The target is 5-hydroxyisourate hydrolase from Aeromonas.

Target sequence: MTVLTTATLLLAAGVANAADKTDASLLATDPYQLSSHVLDTSMGKGASSVEVKLFKAADDKSETWTLVDTQKTDSNGRIKTFLPREKGNAADKLGKYKLTFATGAYYQAQKKETFYPNVSVEFSISDNTHYHVPITLTQYGYSTYRGN

Starting minibinder sequence: GIRVEEIKLNEGDKDIEKRVEELVRRNDQAVIELPHSLKKRVIRFVRRRFGGRVKIVLIDEDDGSIIVVIKLN

A model of the two together, with the target as the first chain:
Amino acid sequence: MTVLTTATLLLAAGVANAADKTDASLLATDPYQLSSHVLDTSMGKGASSVEVKLFKAADDKSETWTLVDTQKTDSNGRIKTFLPREKGNAADKLGKYKLTFATGAYYQAQKKETFYPNVSVEFSISDNTHYHVPITLTQYGYSTYRGN
Amino acid sequence: GIRVEEIKLNEGDKDIEKRVEELVRRNDQAVIELPHSLKKRVIRFVRRRFGGRVKIVLIDEDDGSIIVVIKLN
């Protein structure tokens, strides 16, 4: 359970559009809808200073991506501040997204080889709940999952 | 594909060892976010229960830790 949202109630009913309203309570408790984390499991640390680009597709069938934001992971390997919430109807936040992690540059800065010049993870946002989209990473493997 | 699942533990949680055991058993990688106070308890449990069948990766942060338990083939 991530946050108190109207999305929990809508799962039971299925009546409302996936674009729930963002009220003052949600803004206060969860001001950013998307977070990520890069866990370097070969080194046992958060992968800091990894550039991460967030793209949004024009529609759910489009292969055209618009750059929405670019951030770097903090000293713990986290980005907490993707997709700031805005009060009111959040329909324009729904859709297909892609995170692209600059894993090649991360390992190159450590003078290490990697199989992955970049890692991209495509996912959909279909309601106003919080989405956490992390990766675990080594030089020769990665995994992604929907986190907390 | 590889199964990965994350949980977050808090000091007051019940059945911590059982929850960790189930998470590790059903996943290729188990990601456990937890307060520093639970770190030694969870690491000792995982070592005792799974031994050399897993690799334990500890990631310390200022306000807590992450333990990643990775099954070895």
């Amino acid at each position: 359970m991530t946050v108190l949202t109207t999305a929990t109630l809508l799962l039971a009913a299925g009546v409302a559009n996936a674009a729930d309203k963002t009220d003052a309570s949600l803004l206060a408790t969860d001001p950013y809808q998307l977070s990520s984390h890069v866990l370097d499991t070969s080194m046992g640390k958060g992968a800091s200073s990894v550039e991460v680009k967030l793209f949004k597709a024009a529609d759910d069938k489009s292969e055209t991506w618009t750059l929405v934001d670019t951030q770097k992971t903090d000293s713990n390997g986290r980005i907490k501040t993707f997709l700031p919430r805005e009060k009111g109807n959040a329909a324009d936040k729904l859709g297909k997204y892609k995170l692209t992690f600059a894993t090649g540059a991360y390992y190159q800065a450590q003078k290490k080889e990697t199989f992955y010049p970049n890692v991209s993870v495509e996912f959909s946002i279909s309601d106003n709940t919080h989405y956490h989209v992390p990766i675990t990473l080594t030089q020769y493997g990665y995994s992604t999952y929907r986190g907390n | 594909g590889i199964r990965v699942e994350e949980i977050k533990l808090n000091e007051g949680d019940k059945d911590i060892e059982k929850r960790v055991e189930e998470l590790v058993r059903r996943n290729d990688q188990a990601v456990i976010e937890l307060p520093h106070s639970l770190k030694k308890r969870v690491i000792r449990f995982v070592r005792r229960r799974f031994g050399g069948r897993v690799k334990i990766v500890l990631i310390d942060e200022d306000d807590g830790s992450i333990i990643v338990v990775i099954k070895l083939n």

Nothing here is measured in a lab: both the structures and the effects of the replacements are computed predictions.

## Step 1

What do E6H and I7H, in the binder's first strand, do to binding?

They are predicted to impair it, so the starting design remains the reference, the best design so far. His6 still rests against target Tyr145 but lacks Glu6's backbone hydrogen bond to target Asn148. His7 gives up Ile7's faint contact with that asparagine, suggesting a less secure strand.

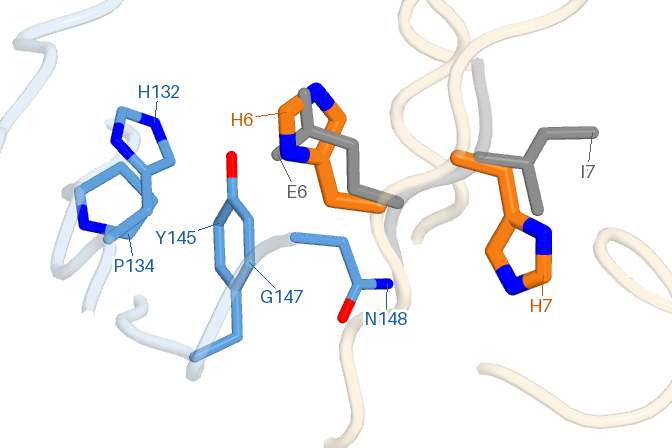
E6H and I7H near target Tyr145 and Asn148, with old side chains gray, new ones orange and target residues blue. In every panel, a dashed line is a polar contact in that particular model; the text follows the consensus of the predictions, so the two can differ.

## Step 2

How does the binder fare with V31L in strand 2 and E61K in strand 3?

It is predicted to bind far more weakly. In the reference, Val31 lies against target Tyr145, while Glu61 touches target Asn76 and forms a salt bridge with target Arg78. The variant cannot be placed reliably, but repulsion between lysine and arginine is a plausible cause.

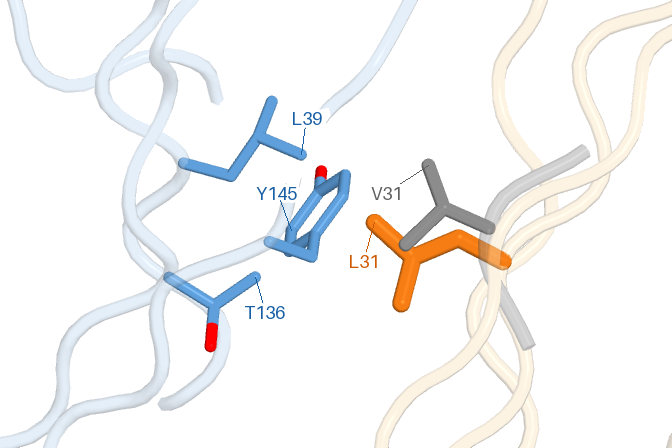
V31L beside target Leu39, Thr136 and Tyr145.

## Step 3

What follows from E6L and I7Q?

These replacements are expected to hurt. Leu6 only grazes target His132, losing Glu6's contacts with target Tyr145 and Asn148, and Gln7 finds no lasting partner. The binder shifts: its Asp62 reaches target Ser75 and Asn76, but its Val31 leaves target Tyr145, and its Val57 and Val68 leave target Thr41.

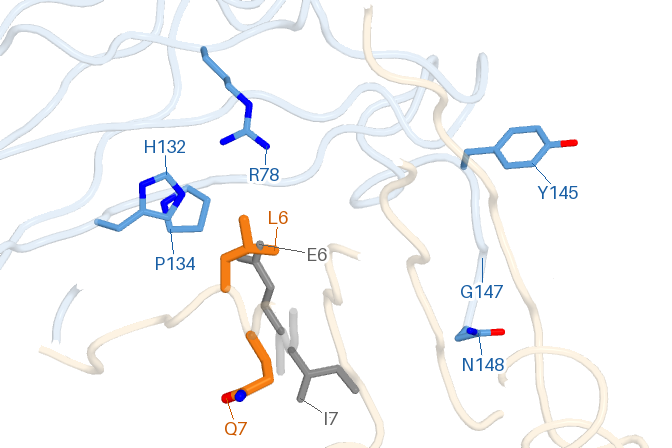
E6L and I7Q with target His132, Tyr145 and Asn148.

## Step 4

What is the effect of E33M, in strand 2, together with E61R?

The pair is computed to be highly unfavorable. It removes two acids near target Arg78: Glu33, which brushes it, and Glu61, which forms the salt bridge. No dependable bound arrangement emerges, possibly because a positive charge again faces that arginine.

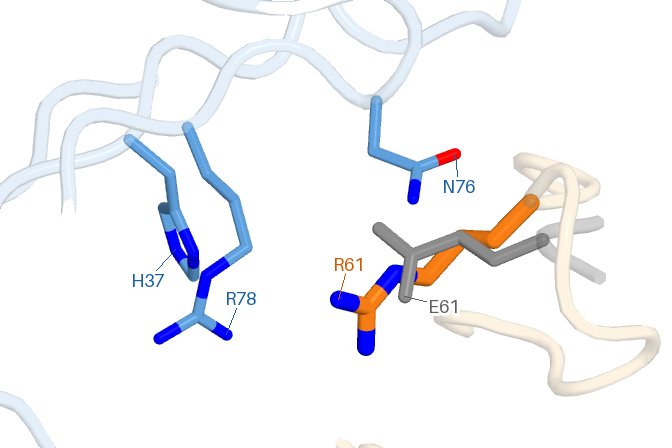
E61R near target His37, Asn76 and Arg78.

## Step 5

Do L58G in strand 3 and I66S in strand 4 change anything?

They are predicted to be damaging. Contacts do not explain why: binder position 58 still skims target Gly44, and position 66 still skims target His37, Leu39 and Arg78. Losing two hydrophobic side chains may destabilize the binder's own sheet.

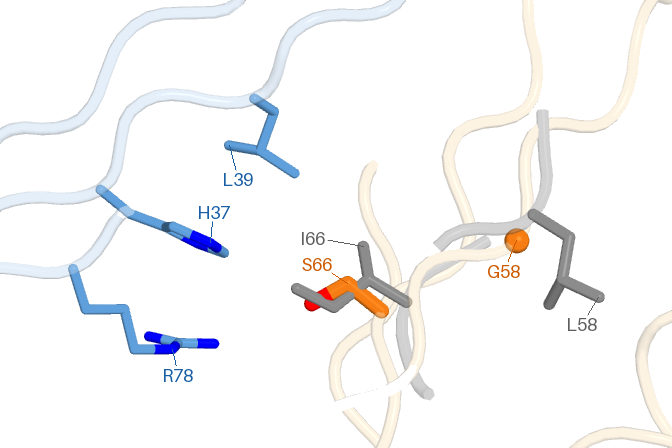
I66S and L58G with target His37, Leu39 and Arg78.

## Step 6

What happens when V31I and V57Y enlarge side chains in strands 2 and 3?

Predicted binding becomes much weaker. Ile31 keeps target Tyr145 and adds Leu39. Tyr57 keeps target Thr41, hydrogen bonds to its backbone and reaches target Met43 and Gly44. However, binder Ile59 loses target Leu39, and binder Val68 loses Thr41, so the added bulk may disturb neighboring packing.

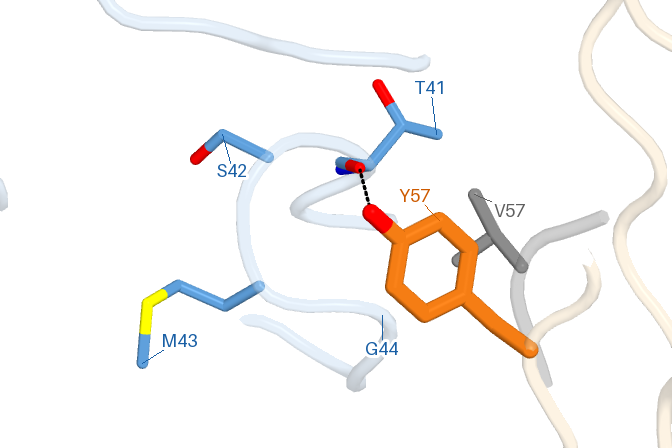
V57Y beside target Thr41, Met43 and Gly44.

## Step 7

How do K8L in strand 1 and I59Q in strand 3 affect the design?

They are expected to hurt badly, and the binder's placement becomes uncertain. Lys8 scarcely meets target Asn148, whereas Ile59 sits against target Leu39, Gly44 and Lys45. A polar glutamine probably suits that patch poorly, though its effect is not isolated.

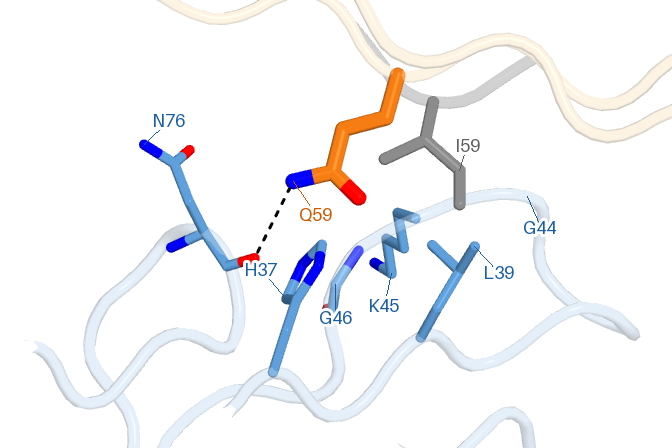
I59Q near target Leu39, Gly44 and Lys45.

## Step 8

What comes of introducing two amides, E6N and I66Q?

The result is computed to be unfavorable. Like Glu6, Asn6 contacts target Tyr145 and hydrogen bonds to target Asn148, and it adds Gly147. Gln66 turns a faint contact with target His37 into a hydrogen bond. These apparent gains leave the outcome unexplained.

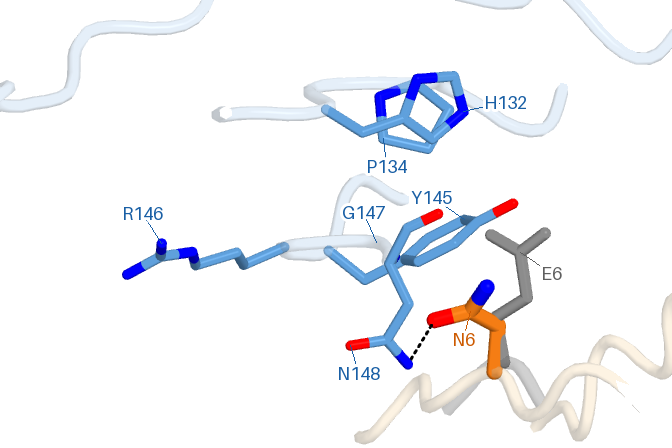
E6N with target Tyr145, Gly147 and Asn148.

## Step 9

How does strand 3 respond to V57Q and E61Q?

The replacements are predicted to impair binding. The binder sits differently, with Gln57 adding a hydrogen bond to the existing contact with target Thr41. Gln61 leaves target Asn76 and trades the salt bridge to target Arg78 for a hydrogen bond, which may not make up for the lost charge attraction.

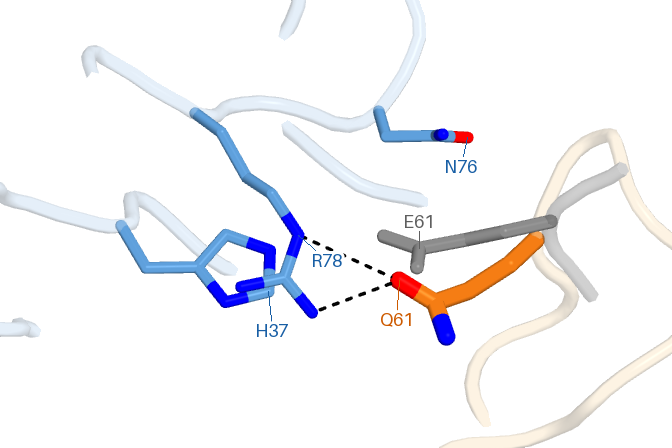
E61Q beside target His37, Asn76 and Arg78.

## Step 10

What do the neighboring replacements L58M and I59T do?

They are predicted to be severely damaging, leaving no trustworthy model of the complex. Leu58 has only marginal contact with target Gly44, so the likelier cause is exchanging Ile59, which covers target Leu39, Gly44 and Lys45, for a smaller, more polar threonine.

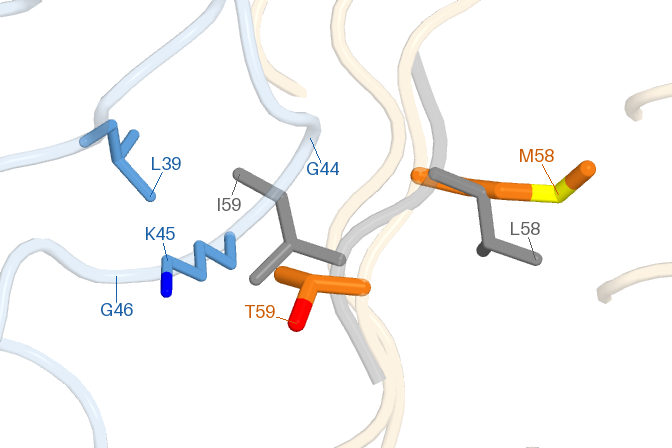
I59T and L58M near target Leu39, Gly44 and Lys45.

## Step 11

Do I7V and E33K help or hurt?

They are expected to hurt. Val7 lacks Ile7's light touch on target Asn148, and the binder adopts another orientation. Lys33 puts a positive charge near target Arg78, where Glu33 offers a negative one, so repulsion may contribute.

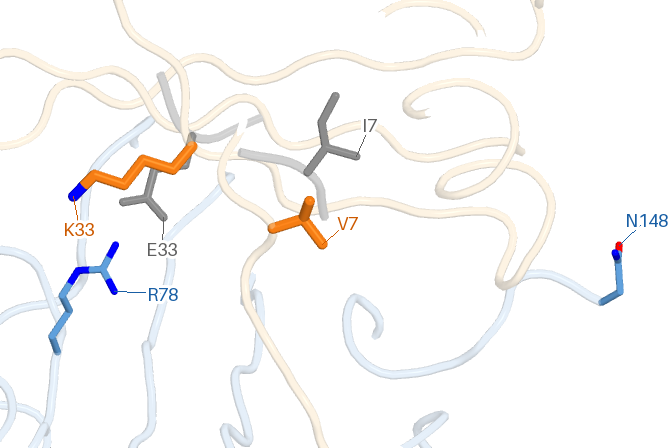
E33K and I7V with target Arg78 and Asn148.

## Step 12

What is the effect of I2M, in a loop, with H36S, in helix 2?

This design is predicted to bind more tightly and becomes the reference. The contacts offer no clear reason: Met2 only brushes target Ser143, as Ile2 does, and neither histidine nor serine at binder position 36 consistently meets the target. Both replacements carry forward.

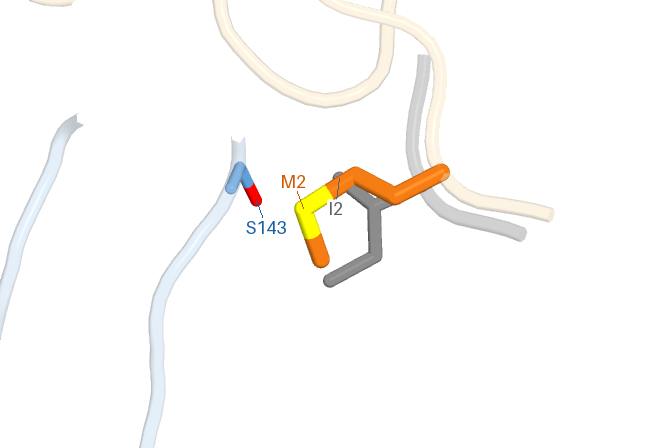
I2M beside target Ser143.

## Step 13

How does the binder fare with Q29E in strand 2 and L72R in strand 4?

The pair is predicted to be advantageous and joins the reference. Glu29 keeps Gln29's hydrogen bond to target Thr136 and adds one to target Ser143, plausibly because a carboxylate accepts bonds well from hydroxyls. Position 72 has no stable target contact before or after, though it could contribute indirectly. Elsewhere, binder Asp62 gains hydrogen bonds to target Ser75 and Asn76, while binder Val68 leaves target Thr41.

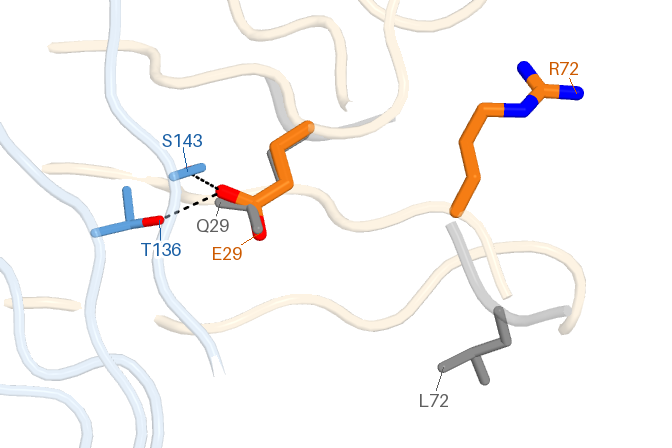
Q29E and L72R with target Thr136 and Ser143.

## Step 14

What follows from V57A in strand 3 and K71Q in strand 4?

They are computed to be strongly unfavorable. In the reference, Lys71 lies against target Thr41 and hydrogen bonds to it, but Gln71 hardly reaches it. Ala57 keeps Val57's contact with Thr41 using a smaller side chain, so both replacements may loosen the hold on one residue.

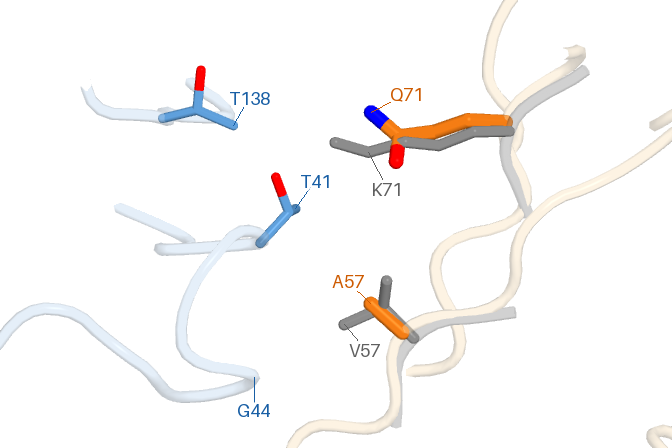
V57A and K71Q near target Thr41, Gly44 and Thr138.

## Step 15

What happens when E29D and I59V each remove one carbon?

The design is predicted to bind much more weakly. Asp29 loses the hydrogen bonds to target Thr136 and Ser143, presumably for lack of reach. Val59 retains Ile59's partners, but binder Lys71 disengages from target Thr41.

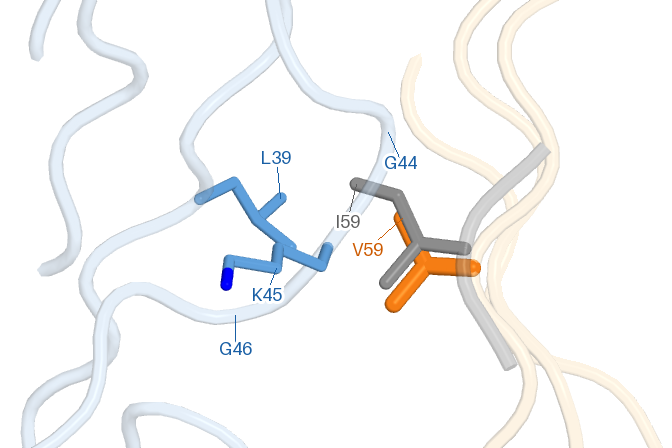
I59V with target Leu39, Gly44 and Lys45.

## Step 16

How do E29K and I59M compare with the reference?

They are predicted to impair binding. Lys29 still hydrogen bonds to target Thr136 and Ser143, and Met59 adds target Thr41 to Ile59's partners. Binder Ile66 and Val68 gain packing, but binder Val57 leaves Thr41, and binder Asp62 loses its hydrogen bonds to target Ser75 and Asn76. Those losses may outweigh the gains.

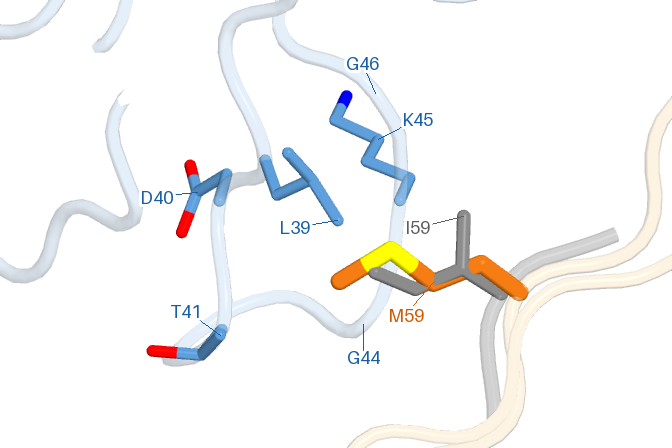
I59M beside target Leu39, Thr41, Gly44 and Lys45.

## Step 17

What do I59L and E61H do together?

They are expected to hurt greatly. Leu59 preserves the contacts with target Leu39, Gly44 and Lys45, and His61 still meets target Asn76. The salt bridge to target Arg78 disappears, a likely cause, although leucine's different shape may also matter.

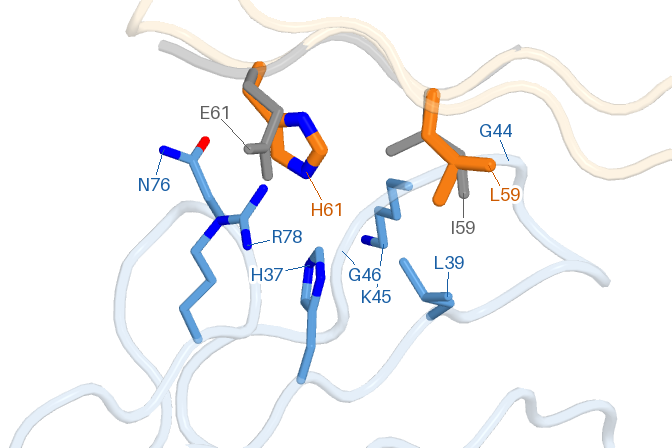
I59L and E61H near target Leu39, Lys45, Asn76 and Arg78.

## What the target wants

The best design comes from step 13. It carries I2M, Q29E, H36S and L72R and is predicted to bind far more tightly than the start.

Final sequence: GMRVEEIKLNEGDKDIEKRVEELVRRNDEAVIELPSSLKKRVIRFVRRRFGGRVKIVLIDEDDGSIIVVIKRN

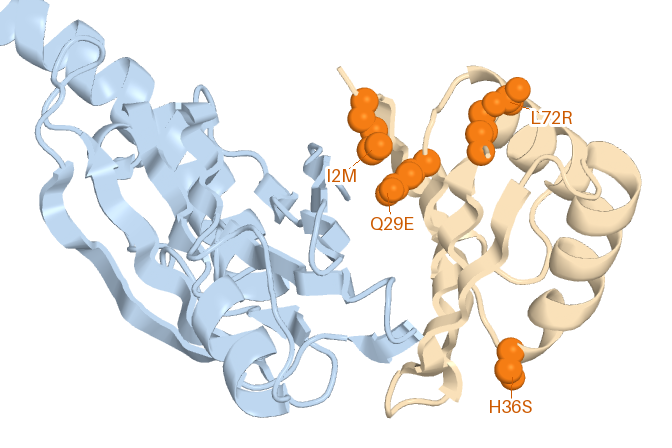
The final complex, with the target pale blue, the binder pale orange and side chains that differ from the start as orange spheres.

The predictions favor a sheet bearing compact hydrophobic side chains: binder Val4 and Val31 against target Tyr145, Val57 and Val69 against target Thr41, Ile67 against target Leu39, and Ile59 across target Leu39, Gly44 and Lys45. In a loop, binder Met2 rests on target Ser143 in the final model.

Around this patch, they favor mostly acidic partners. Binder Glu61 and Glu33 pair with target Arg78, Glu29 bridges target Thr136 and Ser143, Asp62 meets target Ser75 and Asn76, and Glu6 lies on target Tyr145 with a backbone hydrogen bond to target Asn148. Binder Lys71 supplies a long hydrogen bond donor for target Thr41.

The predictions argue against positive charge near target Arg78, removing the acid at binder position 61, shortening Glu29, replacing Glu6 or Ile59, and resizing Val57. Extra contacts alone do not ensure better predicted binding. Because replacements come in pairs throughout, each single-position preference remains an inference.